# Reading an antibody interface on a Nocardioides response regulator

The target is a response regulator from Nocardioides, or possibly one domain of it: MTRILVTDDDDDIREFVSFVLARAGHDVSTARDGAEAIAFLTAEHFDLLVVDQHMPHATGAEVLLALRQRDPRTKALLMSGDHDMQSDAEVAEVQPHFLRKPFNLTSLMAAVNALVGDDTVPSSVVPA

The starting binder is an antibody Fv: VH: QVQLVQSGAEVAKPGTSVKLSCKASGYTFKLLIIQWVKQRPGQGLEWIGTIYSSIDETGYAQKFQGKATLTADKSSKTVYMHLSSLASEDSAVYYCARFIFKDRHLYAYWGQGTSVTVSS VL: DIVMTQSHLSMSTSLGDPVSITCKASQDVGFDLAWYQQKPGQSPRRLIYSASRRAIGVPDRFTGSGAGTDFTFTISSVQAEDLAVYYCQQEYLNSYTFGGGTKLEIK

Predicted structure:
């Protein structure tokens, strides 16, 4: 069982991701924006942060920068449809793992399992 | 309180089609995670398909590929199942079930079932 | 499709005795497994999700265990209202196949 924080301001995507990860047996907390996410990361340890890049109050990159200062053991998965974010100085500095939008069940779980995997099953279905 | 209300009983002729509905109420969430399940009289539960409305993903059991089609209308919180080319083996009760993650718990809510009878 | 196998179509037990029902998946489904109870004329009721988590309102006598391909559902002390058919259902990704069901009968 891994401790996961899911952050997205889109209610439907946040619920979908949280549902799938909770069903898989993970311990899931949710945040509606970057400010809530930073508050969670300040208060407790997480094994994985799943965070959307484009959110009010703080971007995914800003959340990742805050995390990097507190707990380098926490893995991070950035949900983004914009690959020019890899040339963004803030994003490049934190070197996150990416999940490209749009994504499906298979690509979501493959990305999460590659980062936190409770078993040793290799992630052969890498999201495009 | 979450409730699922399914459309009324259907009687149809072989070779025709029917469209069943499953409407959610009681929550403000727009997300519809709905599975459909078939049960013939005296028999077990058969999974037909599941729709994840937020990502427009639908999965079907192999047996129901081409037989069943799931669609969602998020504004009315309704999911539809279209059954085509009806035959006697399609006579059954059809259930829908809605899944929700809330307050760190998973919930499943089942509709009352819709009876479909295919007769000549 | 992932095939779920419940080896017993029916099981007989006495009131107050424990009973265990097994379910085997044709491939690794991790913890994506639920257990359902269905009484005659009723919709199914989910008792267990994520292999071992009890749904809210489900009595403590109902438990689930296992991971991967082998799963067990246990009633620690069978009561009269537990007379039903029990199904496992895998929920791996977008697939939700059921086992064939096990009818619990009281001697």
């Amino acid at each position: 069982m891994t401790r996961i924080l899911v952050t997205d301001d889109d209610d439907d995507i946040r619920e979908f991701v949280s549902f799938v990860l909770a069903r898989a047996g993970h311990d899931v907390s949710t945040a509606r924006d970057g400010a809530e996410a930073i508050a969670f990361l300040t208060a407790e340890h997480f094994d994985l942060l799943v965070v959307d890049q484009h959110m009010p109050h703080a971007t995914g990159a800003e959340v990742l920068l805050a995390l990097r200062q507190r707990d380098p053991r926490t893995k991070a998965l950035l949900m983004s449809g914009d690959h020019d974010m890899q040339s963004d100085a803030e994003v490049a500095e934190v070197q996150p793992h990416f999940l490209r939008k749009p994504f499906n069940l298979t690509s979501l779980m493959a990305a999460v399992n590659a980062l936190v995997g409770d078993d040793t099953v290799p992630s052969s279905v890498v999201p495009a | 309180q979450v409730q699922l209300v399914q459309s009324g009983a259907e009687v149809a002729k072989p070779g025709t089609s029917v469209k069943l509905s499953c409407k959610a109420s009681g929550y403000t969430f727009k997300l519809l995670i709905i599975q459909w399940v078939k049960q013939r009289p005296g028999q077990g539960l058969e999974w037909i398909g599941t729709i994840y409305s937020s990502i427009d993903e639908t999965g079907y059991a192999q047996k129901f590929q081409g037989k069943a089609t799931l669609t969602a209308d998020k504004s009315s919180k309704t999911v539809y199942m279209h059954l085509s080319s009806l035959a006697s083996e399609d006579s059954a009760v059809y259930y829908c079930a809605r899944f929700i993650f809330k307050d760190r718990h998973l919930y499943a809510y089942w509709g009352q079932g819709t009876s479909v009878t295919v007769s000549s | 499709d992932i095939v779920m196998t419940q080896s017993h179509l029916s099981m007989s037990t006495s009131l107050g005795d424990p009973v265990s029902i097994t379910c085997k998946a044709s491939q690794d489904v991790g913890f994506d497994l639920a257990w359902y109870q269905q009484k005659p004329g009723q919709s199914p009721r989910r008792l267990i999700y994520s292999a071992s988590r009890r749904a809210i309102g489900v009595p403590d006598r109902f438990t689930g265990s296992g991971a991967g391909t082998d799963f067990t559902f246990t009633i620690s002390s069978v009561q009269a209202e537990d007379l039903a058919v029990y199904y496992c259902q895998q929920e791996y990704l977008n697939s939700y196949t059921f086992g064939g069901g096990t009818k619990l009968e009281i001697k």

The site centres on a target helix bearing acidic Asp12 and Glu15, aromatic Phe16 and Phe19, and basic Arg23. Leu105 lies on a neighbouring helix and Asp27 on a strand. Binder residues always carry VH or VL, numbered sequentially along each chain; all other residues are the target's.

Structures and outcomes here are computed rather than measured, with each change judged by how a predictive model scores the interface. Every mutant is built on and compared with the reference, the best design so far.

## 1. VH 99

The swap is VH phenylalanine 99 to isoleucine, at a CDR-H3 position that packs against Phe19. The predicted ranking hardly moves, and the reference stays. Isoleucine still meets Phe19, suggesting that this contact does not require an aromatic ring.

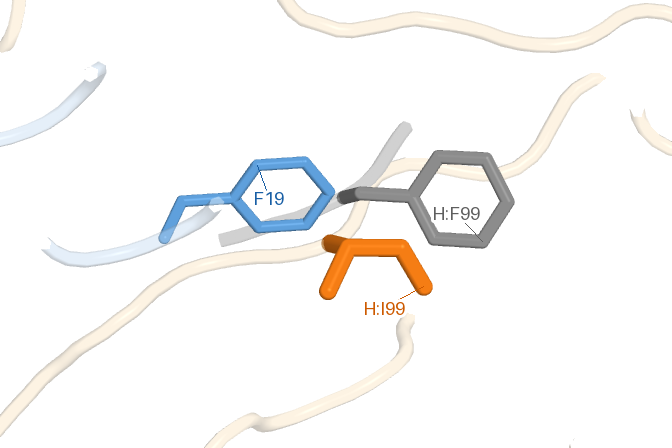
VH phenylalanine 99 to isoleucine beside Phe19, with the old side chain gray, the new one orange and target residues blue. Only one of the repeated predictions is pictured each time, with dashes for its possible hydrogen bonds; a bond that most other predictions lack is treated as absent in the text.

## 2. VH 55 and 57

Two CDR-H2 swaps come together: VH isoleucine 55 to tryptophan and VH glutamate 57 to leucine. The isoleucine rests on Phe16 and Asn104, while the glutamate packs on Leu105 and hydrogen-bonds to its backbone.

The mutant ranks far lower, and the model cannot place it reliably. Tryptophan may be too bulky, and leucine's side chain cannot hydrogen-bond.

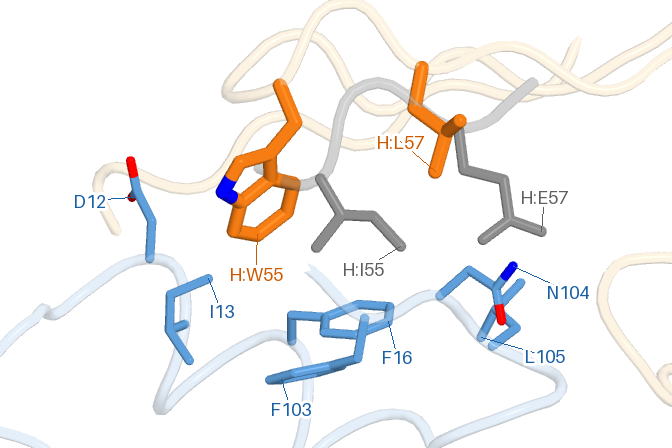
VH isoleucine 55 to tryptophan and glutamate 57 to leucine, overlaid on the earlier pose near Phe16, Asn104 and Leu105.

## 3. VH 33 and 55

VH isoleucine 55 to tryptophan returns, now with VH isoleucine 33 to glutamate in CDR-H1. The old side chains cover Phe16 and Phe19, respectively.

A large predicted loss follows, again without a dependable pose. The shared tryptophan is suspect, but burying a charge against Phe19 could also be costly.

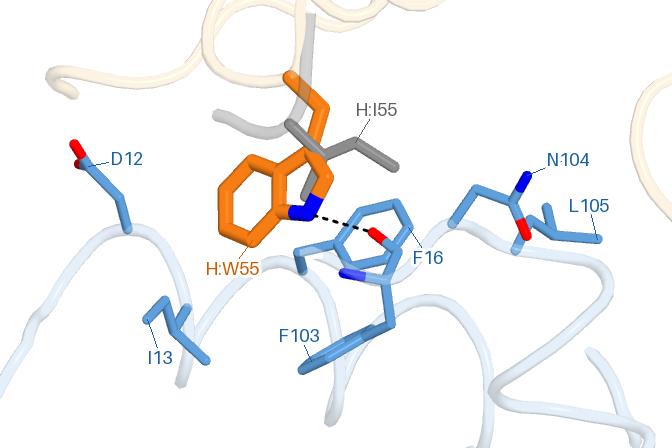
VH isoleucine 55 to tryptophan near Phe16, Asn104 and Leu105.

## 4. VL 93 and 94

CDR-L3 takes VL leucine 93 to asparagine and VL asparagine 94 to aspartate. Both old residues touch Leu105. The leucine also covers Thr106 and Met109, and its backbone hydrogen-bonds to Arg23.

The pair is predicted to destabilize the complex greatly. Both replacements only graze the target, and Arg23 loses its bonds to VL Asp32 and VL Glu91. Polar side chains probably suit this greasy patch poorly.

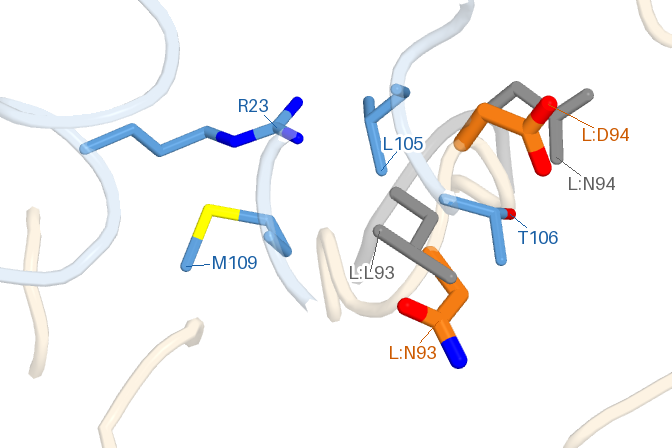
VL leucine 93 to asparagine and asparagine 94 to aspartate near Arg23, Leu105, Thr106 and Met109.

## 5. VL 31 and 91

The swaps are VL phenylalanine 31 to leucine and VL glutamate 91 to glutamine. The CDR-L1 phenylalanine brushes Arg23 and Ala24; the glutamate packs on Arg23 and bonds to it through its backbone.

This mutant is superior by the score and becomes the reference. VL Leu31 reaches Thr120, while VL Gln91 keeps both Arg23 contacts, which apparently need no charge here. Either swap could supply the gain.

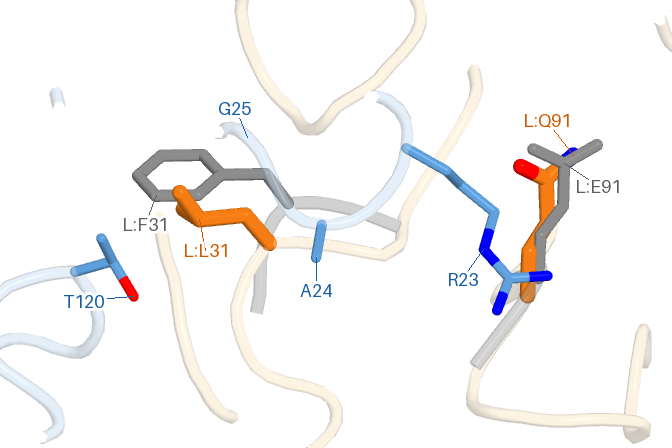
VL phenylalanine 31 to leucine and glutamate 91 to glutamine with Arg23, Ala24 and Thr120.

## 6. VH 30 and 33

VH lysine 30 to tyrosine accompanies VH isoleucine 33 to methionine. In the reference, the lysine skims Asp12 and the isoleucine lies against Phe19.

The result is a poorer predicted binder, although tyrosine packs on Glu15 and methionine retains Phe19. Losing a positive charge near acidic residues, or a compact branched side chain, might be responsible.

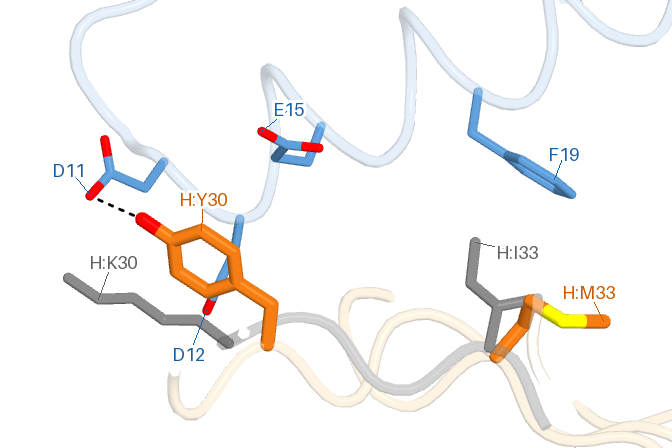
VH lysine 30 to tyrosine and isoleucine 33 to methionine near Asp12, Glu15 and Phe19.

## 7. VH 31

VH leucine 31 to phenylalanine changes a residue that packs on Glu15 and Phe16. The score is essentially level, so the reference stands. The new ring finds no lasting contact, while VH Phe101 picks up Thr30. The leucine's packing may therefore contribute little.

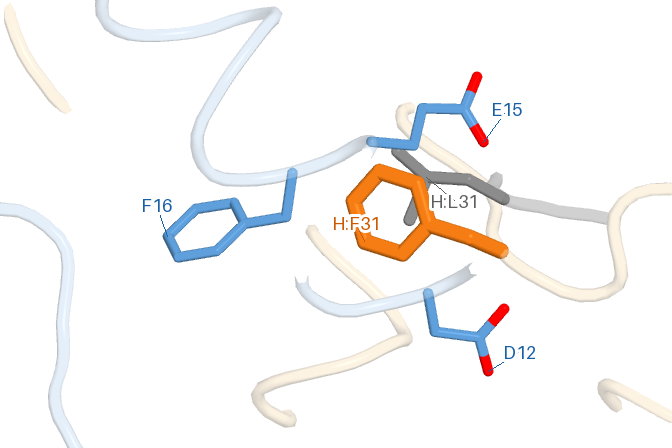
VH leucine 31 to phenylalanine near Asp12, Glu15 and Phe16.

## 8. VH 52 and 104

This mutant combines VH tyrosine 52 to isoleucine with VH arginine 104 to tyrosine. The original tyrosine touches Phe16, Phe19 and Leu105 and hydrogen-bonds to Arg23. The arginine forms a salt bridge with Asp27, though it also lies near the like-charged Arg3.

It is far inferior by the score. The binder adopts another pose, with VH Ile52 on Ile38 and VH Tyr104 making no stable contact. Removing two anchors together plausibly undoes the original fit.

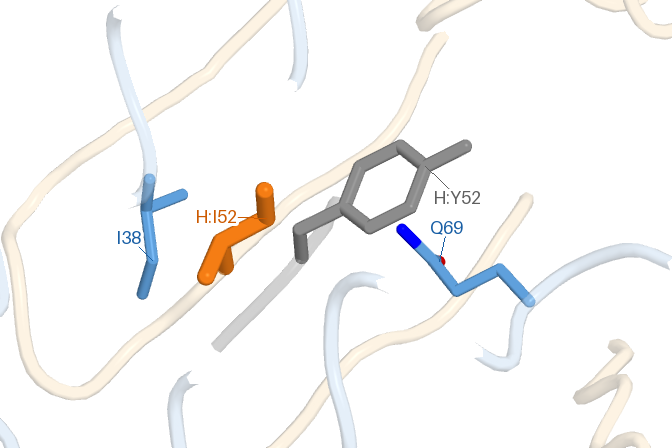
VH tyrosine 52 to isoleucine, with the old binder overlaid on the mutant's pose, near Ile38 and Gln69.

## 9. VH 104 and VL 50

VH arginine 104 to glycine removes the Asp27 partner. VL serine 50 to phenylalanine replaces a CDR-L2 residue that hydrogen-bonds to the backbone of Ala22 and Arg23.

The predicted loss is large, and no trustworthy pose emerges. Glycine cannot form the salt bridge, and a ring may crowd the backbone that serine approaches so closely.

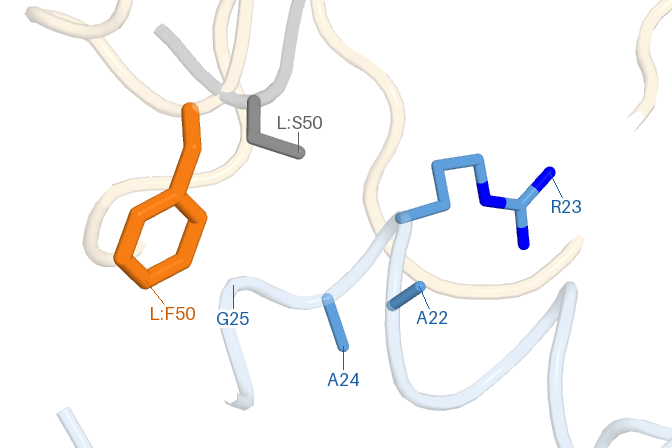
VL serine 50 to phenylalanine beside Ala22, Arg23, Ala24 and Gly25.

## 10. VH 99, VL 91 and VL 94

Three acids enter: VH phenylalanine 99 to glutamate, VL glutamine 91 to glutamate and VL asparagine 94 to aspartate. The old residues respectively pack on Phe19, engage Arg23 and brush Leu105.

The mutant ranks lower. Those contacts all persist, so they do not explain the drop. One possibility is the cost of stripping water from charges beside hydrophobic residues.

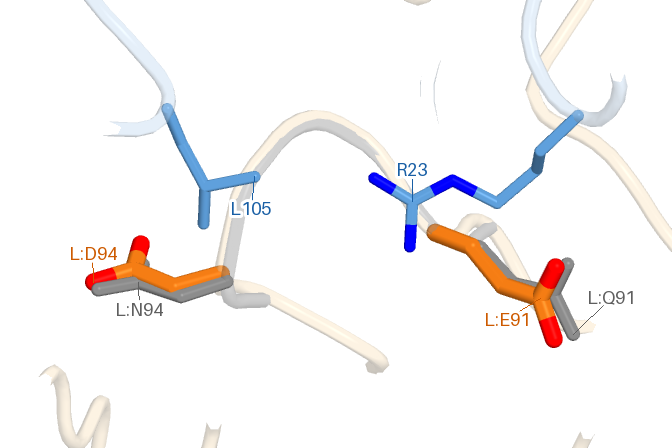
VL glutamine 91 to glutamate and asparagine 94 to aspartate near Arg23 and Leu105.

## 11. VH 101, VL 28 and VL 31

The swaps are VH phenylalanine 101 to leucine, VL aspartate 28 to glycine and VL leucine 31 to glutamine. The phenylalanine spans Ser18, Phe19, Ala22 and Val28, the aspartate has no regular partner, and the leucine touches Thr120.

Together they give a much poorer predicted binder. VH Leu101 misses Phe19, and neither new VL residue holds a contact. Reduced hydrophobic coverage is a likely contributor.

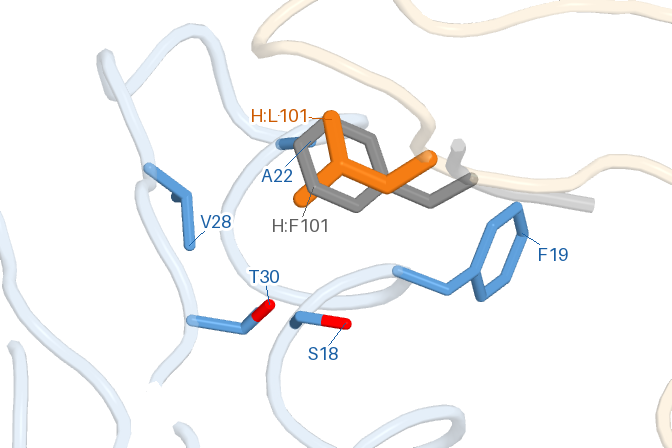
VH phenylalanine 101 to leucine among Ser18, Phe19, Ala22 and Val28.

## 12. VH 30

VH lysine 30 to arginine keeps the charge on a residue that only skims Asp12. There is no clear predicted change, and the reference remains. Arginine grazes Asp12 and Glu15 without forming a salt bridge, which may be why it adds nothing.

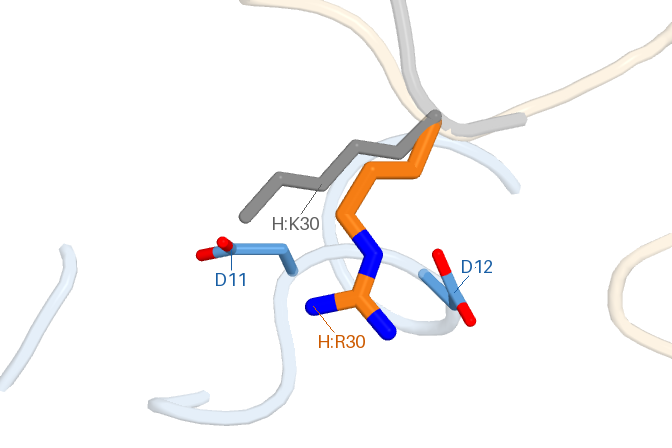
VH lysine 30 to arginine near Asp11 and Asp12.

## 13. VH 31

VH leucine 31 to asparagine puts a polar residue where leucine packs on Glu15 and Phe16. The swap is predicted to stabilize the complex, making this the new reference.

VH Asn31 packs on Asp12 and bonds to it through its own backbone. VH Tyr27 gains a hydrogen bond to Glu15, and framework residue VH Lys74 gains a salt bridge with Asp12. The loop seems to settle better against this acidic surface.

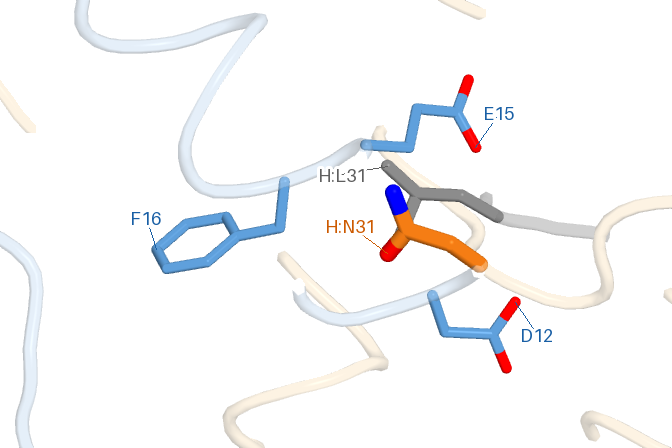
VH leucine 31 to asparagine near Asp12, Glu15 and Phe16.

## 14. VH 31 and VL 31

VH asparagine 31 to arginine alters the new Asp12 contact. It comes with VL leucine 31 to glutamine, at a residue now just brushing Arg23, Ala24 and Gly25.

The mutant ranks much lower, with its placement uncertain. Arginine may fit badly despite its complementary charge, but the glutamine also appears in mutant 11 and could share the blame.

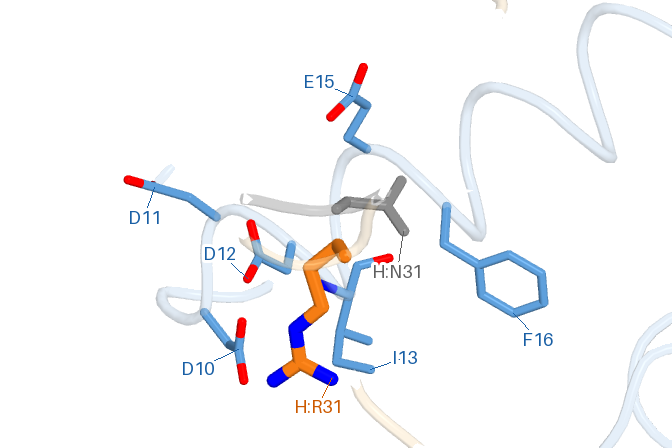
VH asparagine 31 to arginine, overlaid on the earlier pose near Asp11, Asp12 and Glu15.

## 15. VH 29, VH 54 and VL 96

Here VH phenylalanine 29 to asparagine joins VH serine 54 to alanine and VL tyrosine 96 to tryptophan. The phenylalanine lies against Asp11 and Glu15, the serine touches Asp12, and the tyrosine hydrogen-bonds to Arg23.

The combination brings a predicted gain and becomes the reference. VH Asn29 hydrogen-bonds to Glu15 and the Asp11 backbone, VH Ala54 adds Phe16, and VL Trp96 packs on Phe19. Several earlier hydrogen bonds disappear, but each new side chain seems well matched to its neighbours. Their individual shares are unknown.

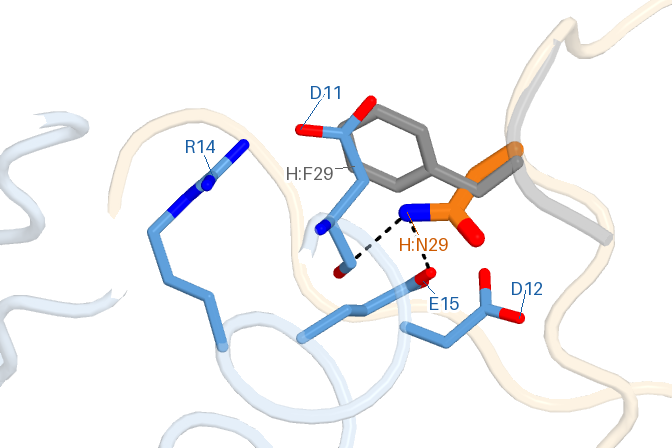
VH phenylalanine 29 to asparagine near Asp11, Asp12 and Glu15.

## 16. VH 27, 33 and 52

The swaps are VH tyrosine 27 to arginine, VH isoleucine 33 to leucine and VH tyrosine 52 to threonine. The first residue now grazes Glu15, the second packs on Phe19, and the third contacts Phe16, Leu105 and Arg23.

This mutant is inferior by the score. Arginine finds no partner, leucine keeps Phe19, and threonine retains only Phe16. VL Trp96 also loses Phe19. Threonine is probably too short to bridge the site as tyrosine does.

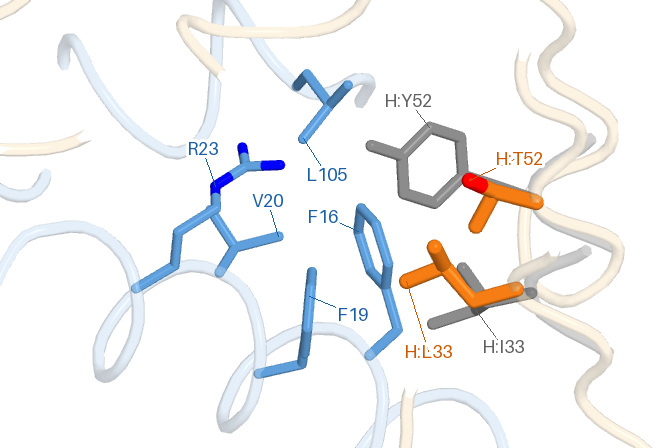
VH tyrosine 52 to threonine and isoleucine 33 to leucine near Phe16, Phe19, Arg23 and Leu105.

## 17. VH 29 and 100

VH asparagine 29 to serine is paired with VH isoleucine 100 to methionine. The asparagine bonds to Asp11 and Glu15, which the isoleucine only just reaches.

The ranking is about even, leaving the reference in place. Serine keeps the Glu15 bond and methionine brushes Phe19, so the lost Asp11 contacts may be dispensable.

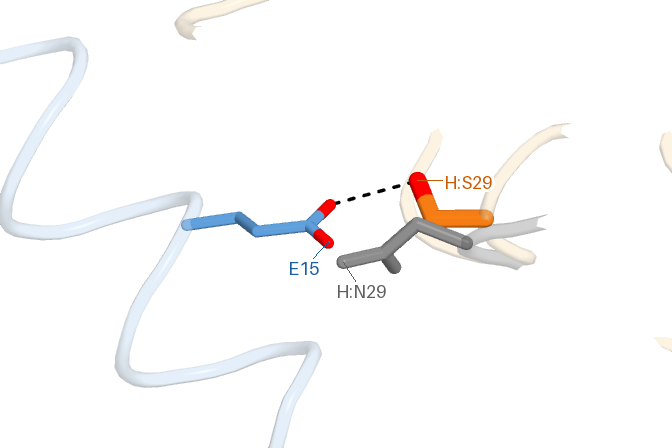
VH asparagine 29 to serine beside Glu15, with the old binder overlaid on the mutant's pose.

## What the target wants

The best design is mutant 15, which ranks far above the start and has a confidently predicted interface: VH: QVQLVQSGAEVAKPGTSVKLSCKASGYTNKNLIIQWVKQRPGQGLEWIGTIYSAIDETGYAQKFQGKATLTADKSSKTVYMHLSSLASEDSAVYYCARFIFKDRHLYAYWGQGTSVTVSS VL: DIVMTQSHLSMSTSLGDPVSITCKASQDVGLDLAWYQQKPGQSPRRLIYSASRRAIGVPDRFTGSGAGTDFTFTISSVQAEDLAVYYCQQQYLNSWTFGGGTKLEIK

It carries VH Asn29, VH Asn31, VH Ala54, VL Leu31, VL Gln91 and VL Trp96.

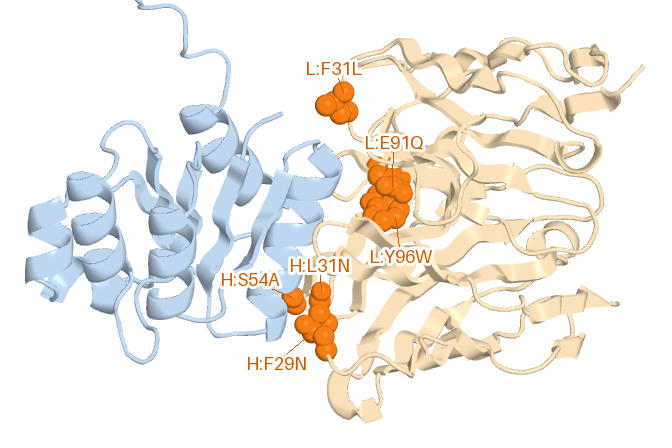
The final complex, with the target pale blue, the binder pale orange and side chains that differ from the start as orange spheres.

The predictions favor small, neutral polar residues at VH 29 and 31, facing Asp11, Asp12 and Glu15. They favor hydrophobic cover for Phe16 and Phe19, supplied by VH Ile33, Ile55, Phe101 and Leu106, VL Trp96, and either phenylalanine or isoleucine at VH 99. VL Leu93 similarly covers Leu105 and Met109.

VH Tyr52 bridges this hydrophobic surface to Arg23, which is also held by VL Asp32, VL Ser50 and the backbones of VL 91 and 93. At the edges, VH Arg104 pairs with Asp27, VH Lys74 with Asp12, and VH Glu57 with the Leu105 backbone.

The predictions disfavor acids beside the hydrophobic patches, bulky rings at VH 55 or VL 50, glutamine at VL 31, and replacing VH Tyr52 or Arg104. These cautions all come from combined swaps, so none is established for one position alone.